Nanobody variants against an Alphaproteobacteria GIY-YIG nuclease family protein

Target, a GIY-YIG nuclease family protein from Alphaproteobacteria: MRTYFVYILASQPHGTLYVGVTNDLLSRVEAHRNGEGSKFTSRYNVGLLVHYELFTDIEQAIQREKSLKRYRRDWKINLIERENPNWQDLYPKLRALPGNASDAPGAGLGPRDKPEDDNG

Starting nanobody (VHH), numbered sequentially along the chain: QVQLVESGGGLVQAGGSLRLSCAASGFTFDDNPMAWFRRAPGKEREFVAYIKLDTGLREYTDSVKGRFTISRDHAKNTVSLQMNSLRPEDTAVYYCAKLFFLRGRAEWYWGQGTRVTVSA

Predicted complex (target, then binder):
């Protein structure tokens, strides 16, 4: 099962905003934060993850990214503040590992280890 | 260790209701999204709904909008799926899932599933 993310980065609360789409949210955000994501985010120091939306259909994710890129700035701010009124950086919460990942579904069952995933 | 245990499945007539529950442990409940997926006989697993544990934002696949409600209970460490107006095509094994990022990639950790059978 592939998962896609449409996300918004900010330089600071009410700062410069960047909209992207990825199937690898944490690595993409980390690249932006390290100045390796794009010329825009590197130039304007844009690396706070303030919003994301999850999709399982790539075409829906791409259409949503295009739509959000066309949003007026105040519409993007309203979208962010609806769920994240304090402009909290969401990246550290996503970076958290499971409490005991070695004993987790990977020990017997998981997306990569399930027979039906391998078959199909 | 991460554990996801689904309950509440069973046999129900079309038009009926069921409430599925997922008991979650082994991770901080407020971190990453949780979701319900389902697999009908002979088909691939499909997305049903997700909830962001920190904000409570909910999203649904189109075929269940207006009939299913995903919810969370921080006190009980559970995520639930209220399924109303059930149809025979809702017959599937329903899986609770938790999103984690491993080496920057989004990976779903699955429970064992609970069977839902909707008879005509």
């Amino acid at each position: 099962m592939r998962t896609y993310f449409v996300y918004i980065l900010a330089s600071q609360p009410h700062g410069t905003l960047y909209v992207g789409v990825t199937n690898d949210l944490l690595s993409r955000v980390e690249a932006h934060r390290n100045g390796e994501g794009s010329k825009f985010t590197s130039r304007y120091n844009v690396g706070l993850l303030v919003h994301y939306e999850l999709f399982t259909d790539i075409e829906q994710a791409i259409q949503r990214e295009k739509s959000l890129k066309r949003y007026r700035r105040d519409w993007k701010i309203n979208l962010i503040e609806r769920e994240n009124p304090n402009w909290q950086d969401l990246y550290p919460k996503l970076r958290a590992l499971p409490g005991n990942a070695s004993d987790a579904p990977g020990a017997g069952l998981g997306p990569r280890d399930k027979p039906e995933d391998d078959n199909g | 260790q991460v554990q996801l245990v689904e309950s509440g499945g069973g046999l129900v007539q079309a038009g009926g209701s069921l409430r599925l529950s997922c008991a979650a442990s082994g991770f901080t409940f407020d971190d990453n999204p949780m979701a319900w997926f389902r697999r009908a006989p002979g088909k691939e697993r499909e997305f049903v709904a997700y909830i962001k544990l920190d904000t409570g934002l909910r999203e649904y696949t189109d075929s269940v909008k207006g009939r299913f409600t995903i919810s969370r209970d921080h006190a009980k460490n559970t995520v639930s799926l209220q399924m109303n107006s059930l149809r025979p095509e809702d017959t599937a094994v329903y899986y609770c899932a938790k999103l984690f990022f491993l080496r920057g990639r989004a990976e779903w950790y699955w429970g064992q599933g609970t069977r839902v059978t909707v008879s005509a």

All structures and binding changes here were predicted by a computational model rather than measured.

In round 1, the nanobody's K52T, F101V, E107L variant showed greatly reduced predicted binding relative to the start. Binder K52 had hydrogen-bonded to the backbone of target Y52 and formed a salt bridge with target E83. Binder F101 had rested on target F5, L25, L26 and L94, and binder E107 had paired with target R112. The variant could not be placed reliably, so its contacts were unknown, and the start was kept.

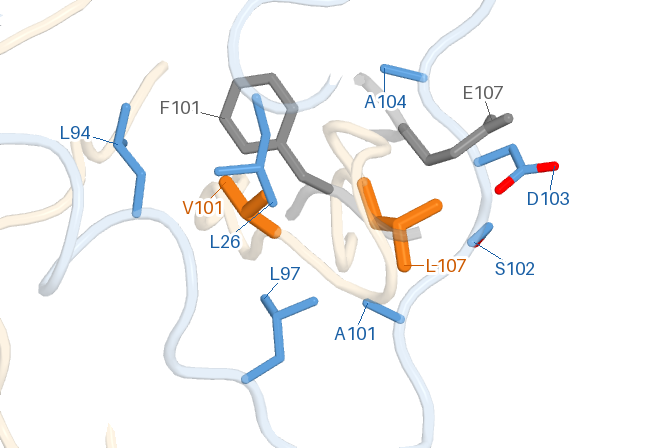
F101V and E107L near target L26, L94 and L97, with old side chains gray, new ones orange and target residues blue. Only one of the repeated predictions is pictured each time, with dashes for its possible hydrogen bonds; the discussion ignores those that don't recur across predictions.

Round 2 made D31W in CDR1 and L57S in CDR2, and per the model, binding moved sharply upward. Binder W31 lay against target K93, which the aspartate had only grazed. Binder S57 kept the leucine's contact with target E83 and added a hydrogen bond, plausibly because a hydroxyl suits a carboxylate. The nanobody also shifted, and neither mutation could be credited alone. Both were carried forward.

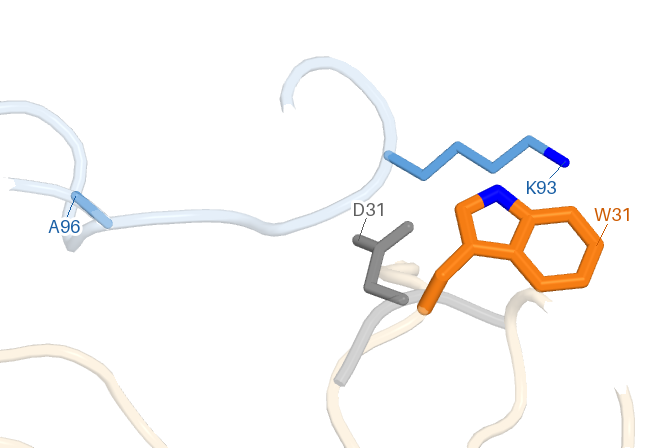
D31W beside target K93 and A96.

For the D30E, Y50V, S57R variant of round 3, predicted affinity fell far below the best design so far. Binder position 30 lost its contact with target R95, and V50 lacked the tyrosine's hydrogen bond to the backbone of target L54. Binder R57 formed a salt bridge with target E83 but sat near the like charge of target R82, which may have offset the attraction.

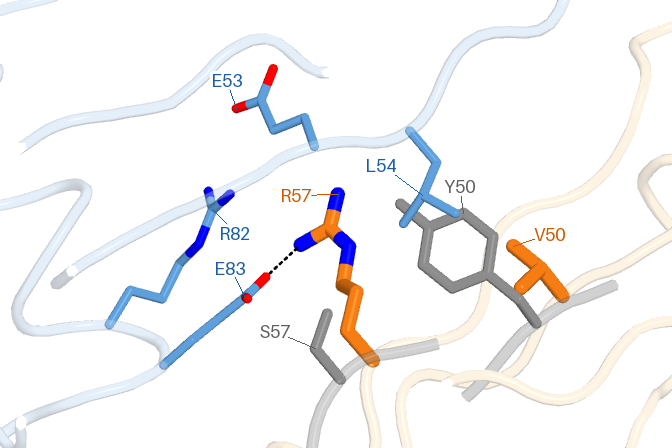
S57R and Y50V with target E53, L54, R82 and E83.

In round 4, the R105G variant showed improved predicted binding. This CDR3 position only skimmed target N23 and D24 before and after, so its own contacts did not explain the gain. Glycine may have let the loop settle differently: binder D54 traded its contacts with target Y52 for a salt bridge with target K93, and binder F100 reached target P98. The best design so far now carried D31W, L57S and R105G.

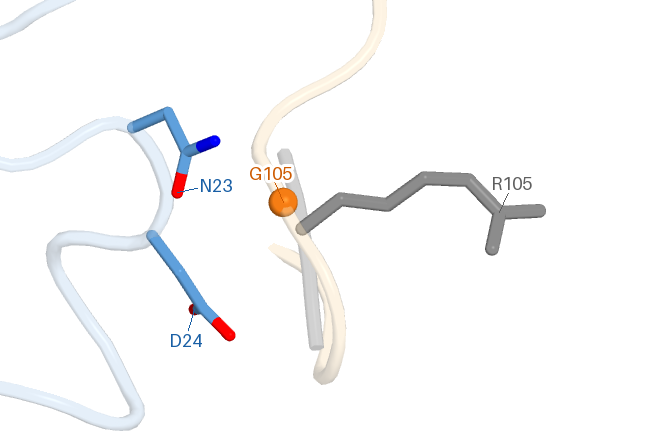
R105G next to target N23 and D24.

After F27Y, F100L and W108M in round 5, modelled binding moved downward. Binder Y27 leaned on target P98, but in CDR3, L100 kept only P98 of the phenylalanine's target partners L97, P98 and P105. Binder M108 touched target T3 without the tryptophan's hydrogen bond and no longer reached target L54. The aromatic rings probably covered these surfaces better.

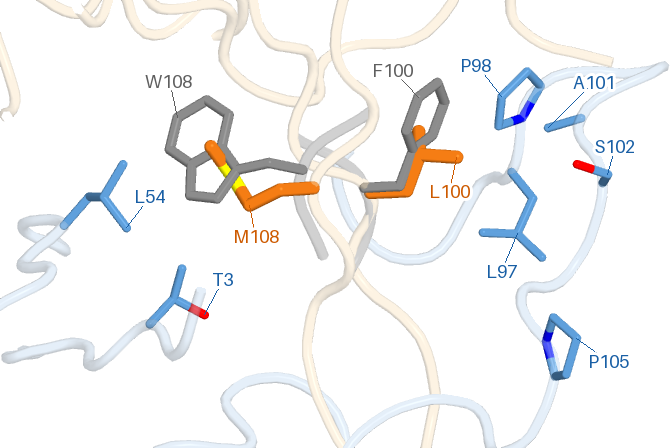
F100L and W108M with target T3, L54, L97, P98 and P105.

For the F101W, R103N variant of round 6, computed affinity fell steeply. Binder W101 still occupied the hydrophobic patch around target F5, L25 and L94, but met target L26 in place of Y52 as the nanobody shifted. Binder N103, short and neutral, lost the arginine's salt bridge with target E30. The extra bulk, the lost charge or both could have been responsible.

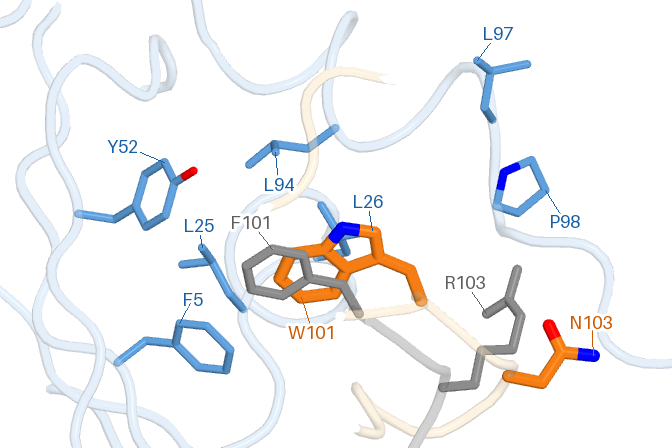
F101W and R103N with target F5, L25, L26, Y52 and L94.

In round 7, the L99A, G105H variant showed much weaker predicted binding. Binder L99 had sat against F5 on a target strand, which alanine was apparently too short to reach, and binder H105 found no lasting partner. In the altered arrangement, binder W31 met target E83, N84 and L90, while the salt bridge from binder D54 to target K93 broke.

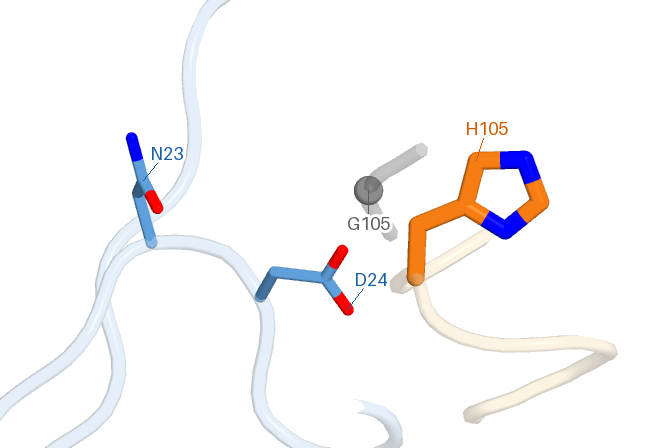
G105H next to target N23 and D24.

Round 8 combined R103N and Y109V, and per the model, binding moved downward. Binder position 103 again lost its salt bridge with target E30, and V109 gave up the tyrosine's contact with target P105. Together with round 6, this suggested that the arginine mattered, although neither round changed it alone.

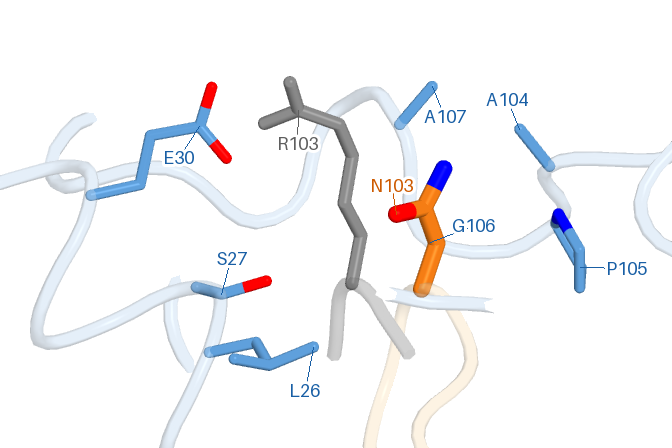
R103N near target L26, S27, E30 and P105.

For the L102R variant of round 9, predicted affinity stayed about level with the best design so far. The CDR3 leucine had only brushed target D24 and L26, whereas the arginine lay against target N100. The position seemed to tolerate a charge because it had little hydrophobic contact to lose. The round 4 design remained the base.

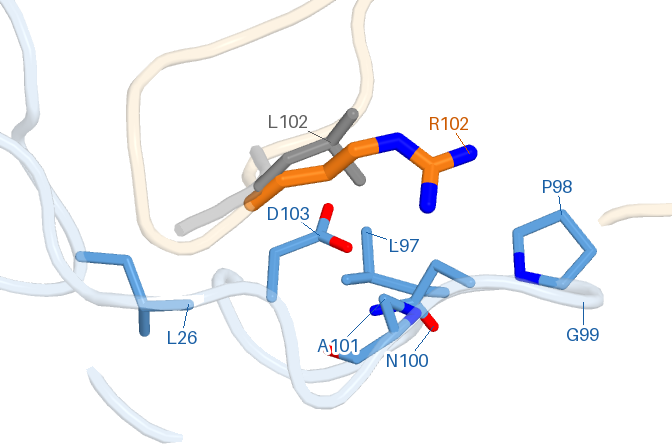
L102R near target L26, N100 and D103.

In round 10, the F100D, F101L variant showed reduced predicted binding. Binder D100 lost the ring's contacts with target L97, P98 and P105, a nonpolar surface that offers little to a carboxylate. Binder L101 held target F5 and L94 but no longer reached L25 or Y52, suggesting that leucine filled the patch less completely.

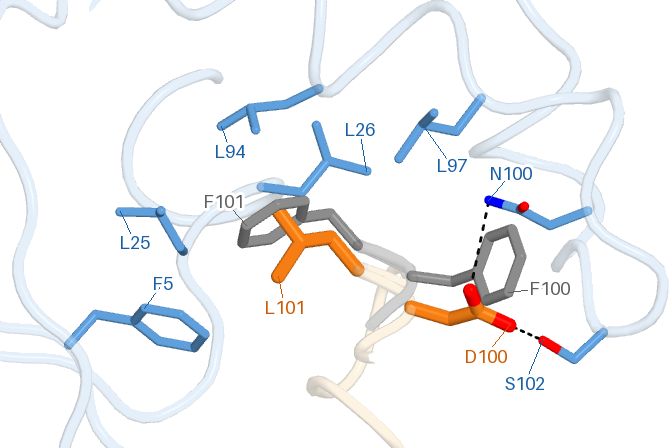
F101L and F100D with target F5, L25, L94 and L97.

After K52V and W108N in round 11, modelled binding moved far downward. The mutations removed the CDR2 lysine that had engaged target Y52 and E83 and the CDR3 tryptophan that had engaged target T3 and L54. No dependable structure of the complex emerged, so the roles of the smaller replacements could not be read.

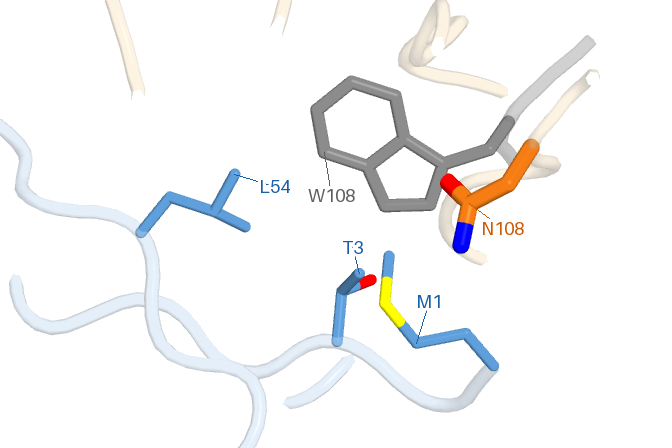
W108N with target M1, T3 and L54.

For the W31N, N32Y, F101L variant of round 12, expected affinity fell sharply. In CDR1, N31 stayed against target K93 and hydrogen-bonded to its backbone, while Y32 reached target L97. However, binder L101 again lost target L25 and Y52, though it picked up L26, and binder D54 lost its salt bridge with target K93. These losses may have outweighed the new contacts.

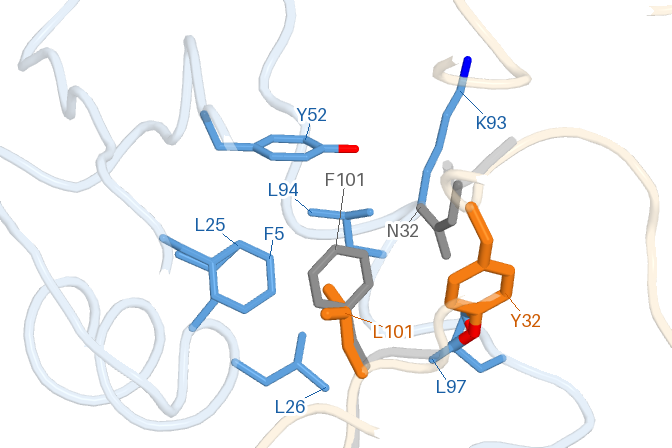
F101L and N32Y with target F5, L25, Y52, K93 and L97.

In round 13, the N32Y, F100N, G104R variant showed greatly reduced binding in the prediction. Binder Y32 touched target L97 and hydrogen-bonded to the backbone of target P98. In CDR3, polar N100 met target G99 instead of the phenylalanine's nonpolar partners, and R104 lost the glycine's backbone hydrogen bond to target D24. The three effects could not be separated.

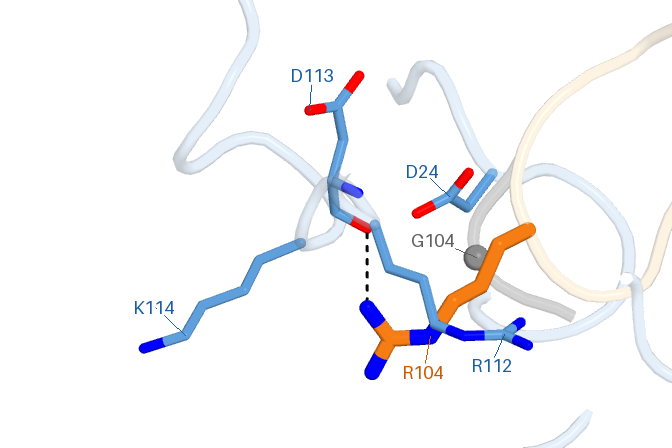
G104R near target D24, R112, D113 and K114.

Round 14 made K52F, G104Y and E107R, and computed binding moved steeply downward. Binder F52 stayed against target Y52 but lacked the lysine's hydrogen bond and salt bridge. Binder Y104 lost the backbone hydrogen bond to target D24, and binder R107 hardly reached target D113. The salt bridge between binder R103 and target E30 also disappeared, suggesting a wider disturbance of CDR3.

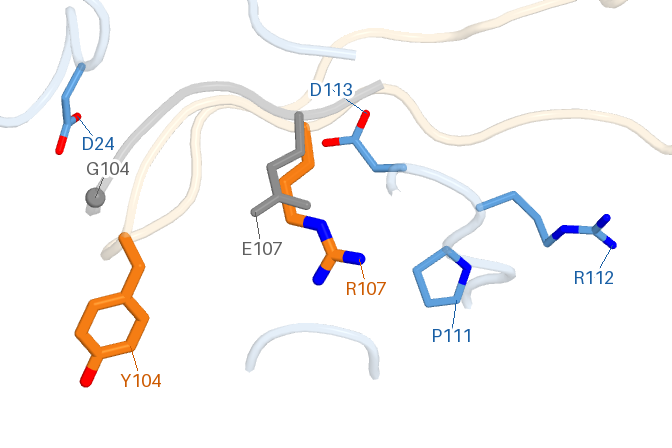
E107R and G104Y with target D24, P111, R112 and D113.

For the W31D, K52M, L102R variant of round 15, predicted affinity rose. Binder position 31 returned to a loosely engaged aspartate, M52 kept the packing against target Y52 without the lysine's polar bonds, and R102 lay against target D103. As the nanobody shifted, its N32 hydrogen-bonded to the backbone of target R95 and its F100 reached target A96. Since L102R alone had been neutral, the gain presumably came from the other mutations or the combination. All three were carried forward.

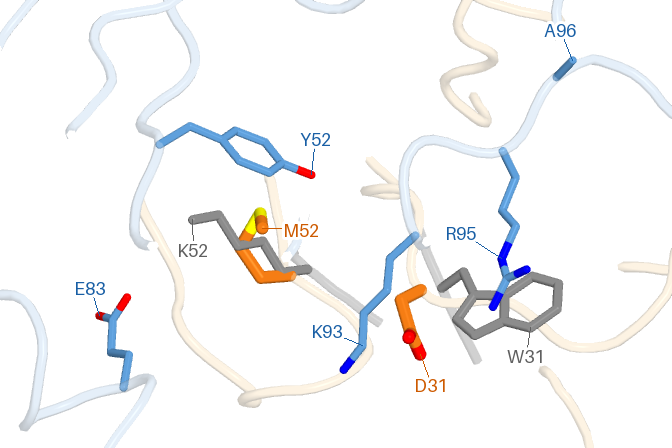
W31D and K52M with target Y52, E83, K93 and R95.

After N32Y and S57G in round 16, modelled binding moved far below the new best design so far. Binder Y32 hydrogen-bonded to the target backbone at K93 and A96 instead of R95, and binder F101 lost its own backbone bond to R95. Binder G57, having no side chain, lost hold of target E83. Either mutation could have accounted for the drop.

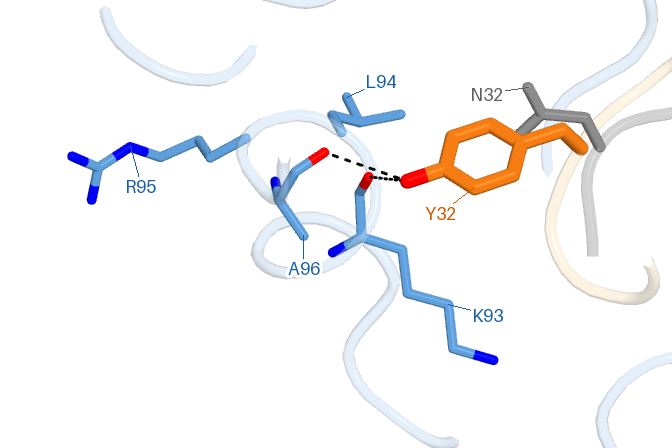
N32Y beside target K93, L94, R95 and A96.

In round 17, the G104R variant showed much lower predicted binding. Made alone, this mutation removed the backbone hydrogen bond to target D24 and left the arginine only skimming target D24, A104 and A107. Other binder residues both gained and lost contacts. Glycine probably allowed a backbone shape or a close approach that a side chain hindered.

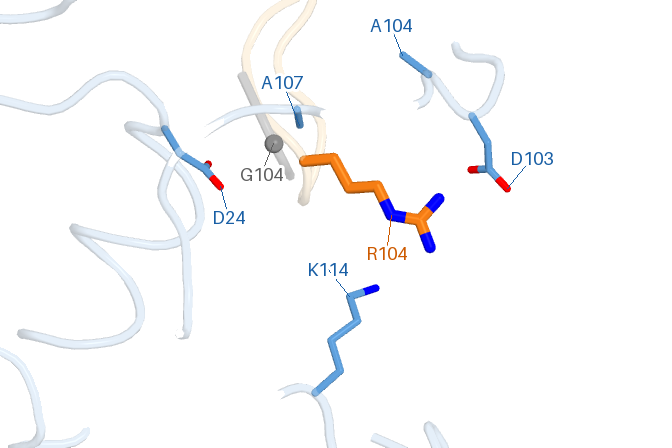
G104R near target D24, A104 and A107.

For the R102Q, R103K, G104S variant of round 18, computed affinity fell by a wide margin. Binder position 102 left target D103 for A96 and L97. Binder R103 had formed salt bridges with target E30 and D103 and hydrogen bonds to the target backbone from S102 to A104, and lysine kept none of these despite its charge. Binder S104 also lost the bond to target D24, so the lysine could not be blamed alone.

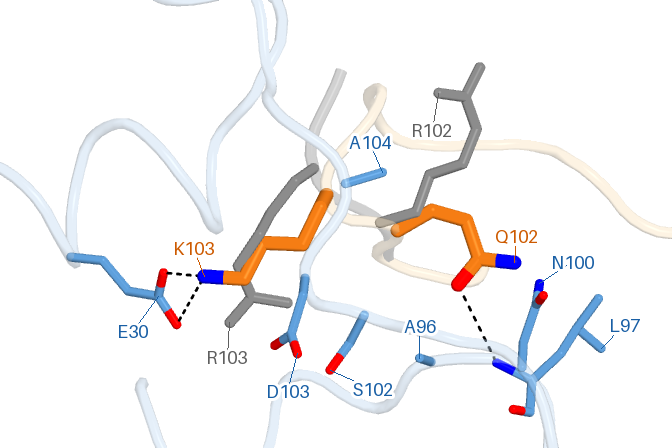
R103K and R102Q with target E30, A96, L97, S102 and D103.

The best design overall came from round 15. It differed from the start by K52M, L57S, L102R and R105G, and was predicted to bind far better, with a confidently modelled interface.

Final nanobody: QVQLVESGGGLVQAGGSLRLSCAASGFTFDDNPMAWFRRAPGKEREFVAYIMLDTGSREYTDSVKGRFTISRDHAKNTVSLQMNSLRPEDTAVYYCAKLFFRRGGAEWYWGQGTRVTVSA

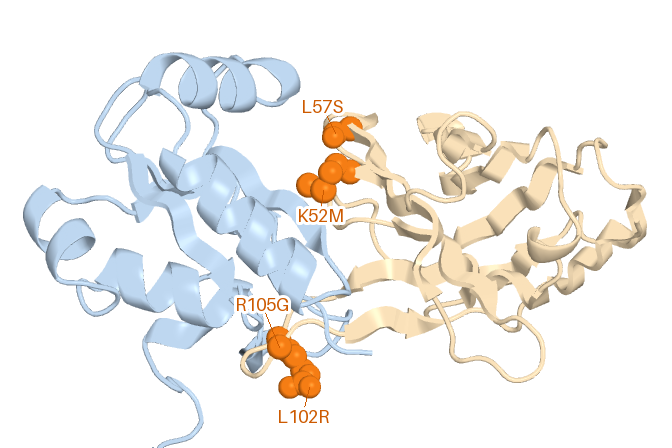
The final complex, with the target pale blue, the nanobody pale orange and side chains that differ from the start as orange spheres.

Against this target, the predictions favored a CDR3 with large hydrophobic side chains: L99 against target F5, F100 along target A96 to P98, F101 in the patch of target F5, L25, L26, Y52 and L94, and W108 at target T3 and L54. They also favored binder R103 facing target E30 and D103, glycine at binder 104 for its backbone bond to target D24, and glycine at binder 105. Of these preferences, only the glycines were supported by single mutations.

Elsewhere, the favored design hydrogen-bonded to the backbone of target R95 and L54 through binder N32 and Y50, paired binder D54 with target K93, and offered target E83 a small hydroxyl at binder 57. Binder 52 accepted lysine or methionine, both long and unbranched, and binder 102 accepted leucine or arginine. The predictions argued against replacing binder G104 and, on the weaker evidence of combined mutations, against shrinking the CDR3 hydrophobic residues or making them polar, enlarging binder F101, replacing binder R103, or placing tyrosine at binder 32.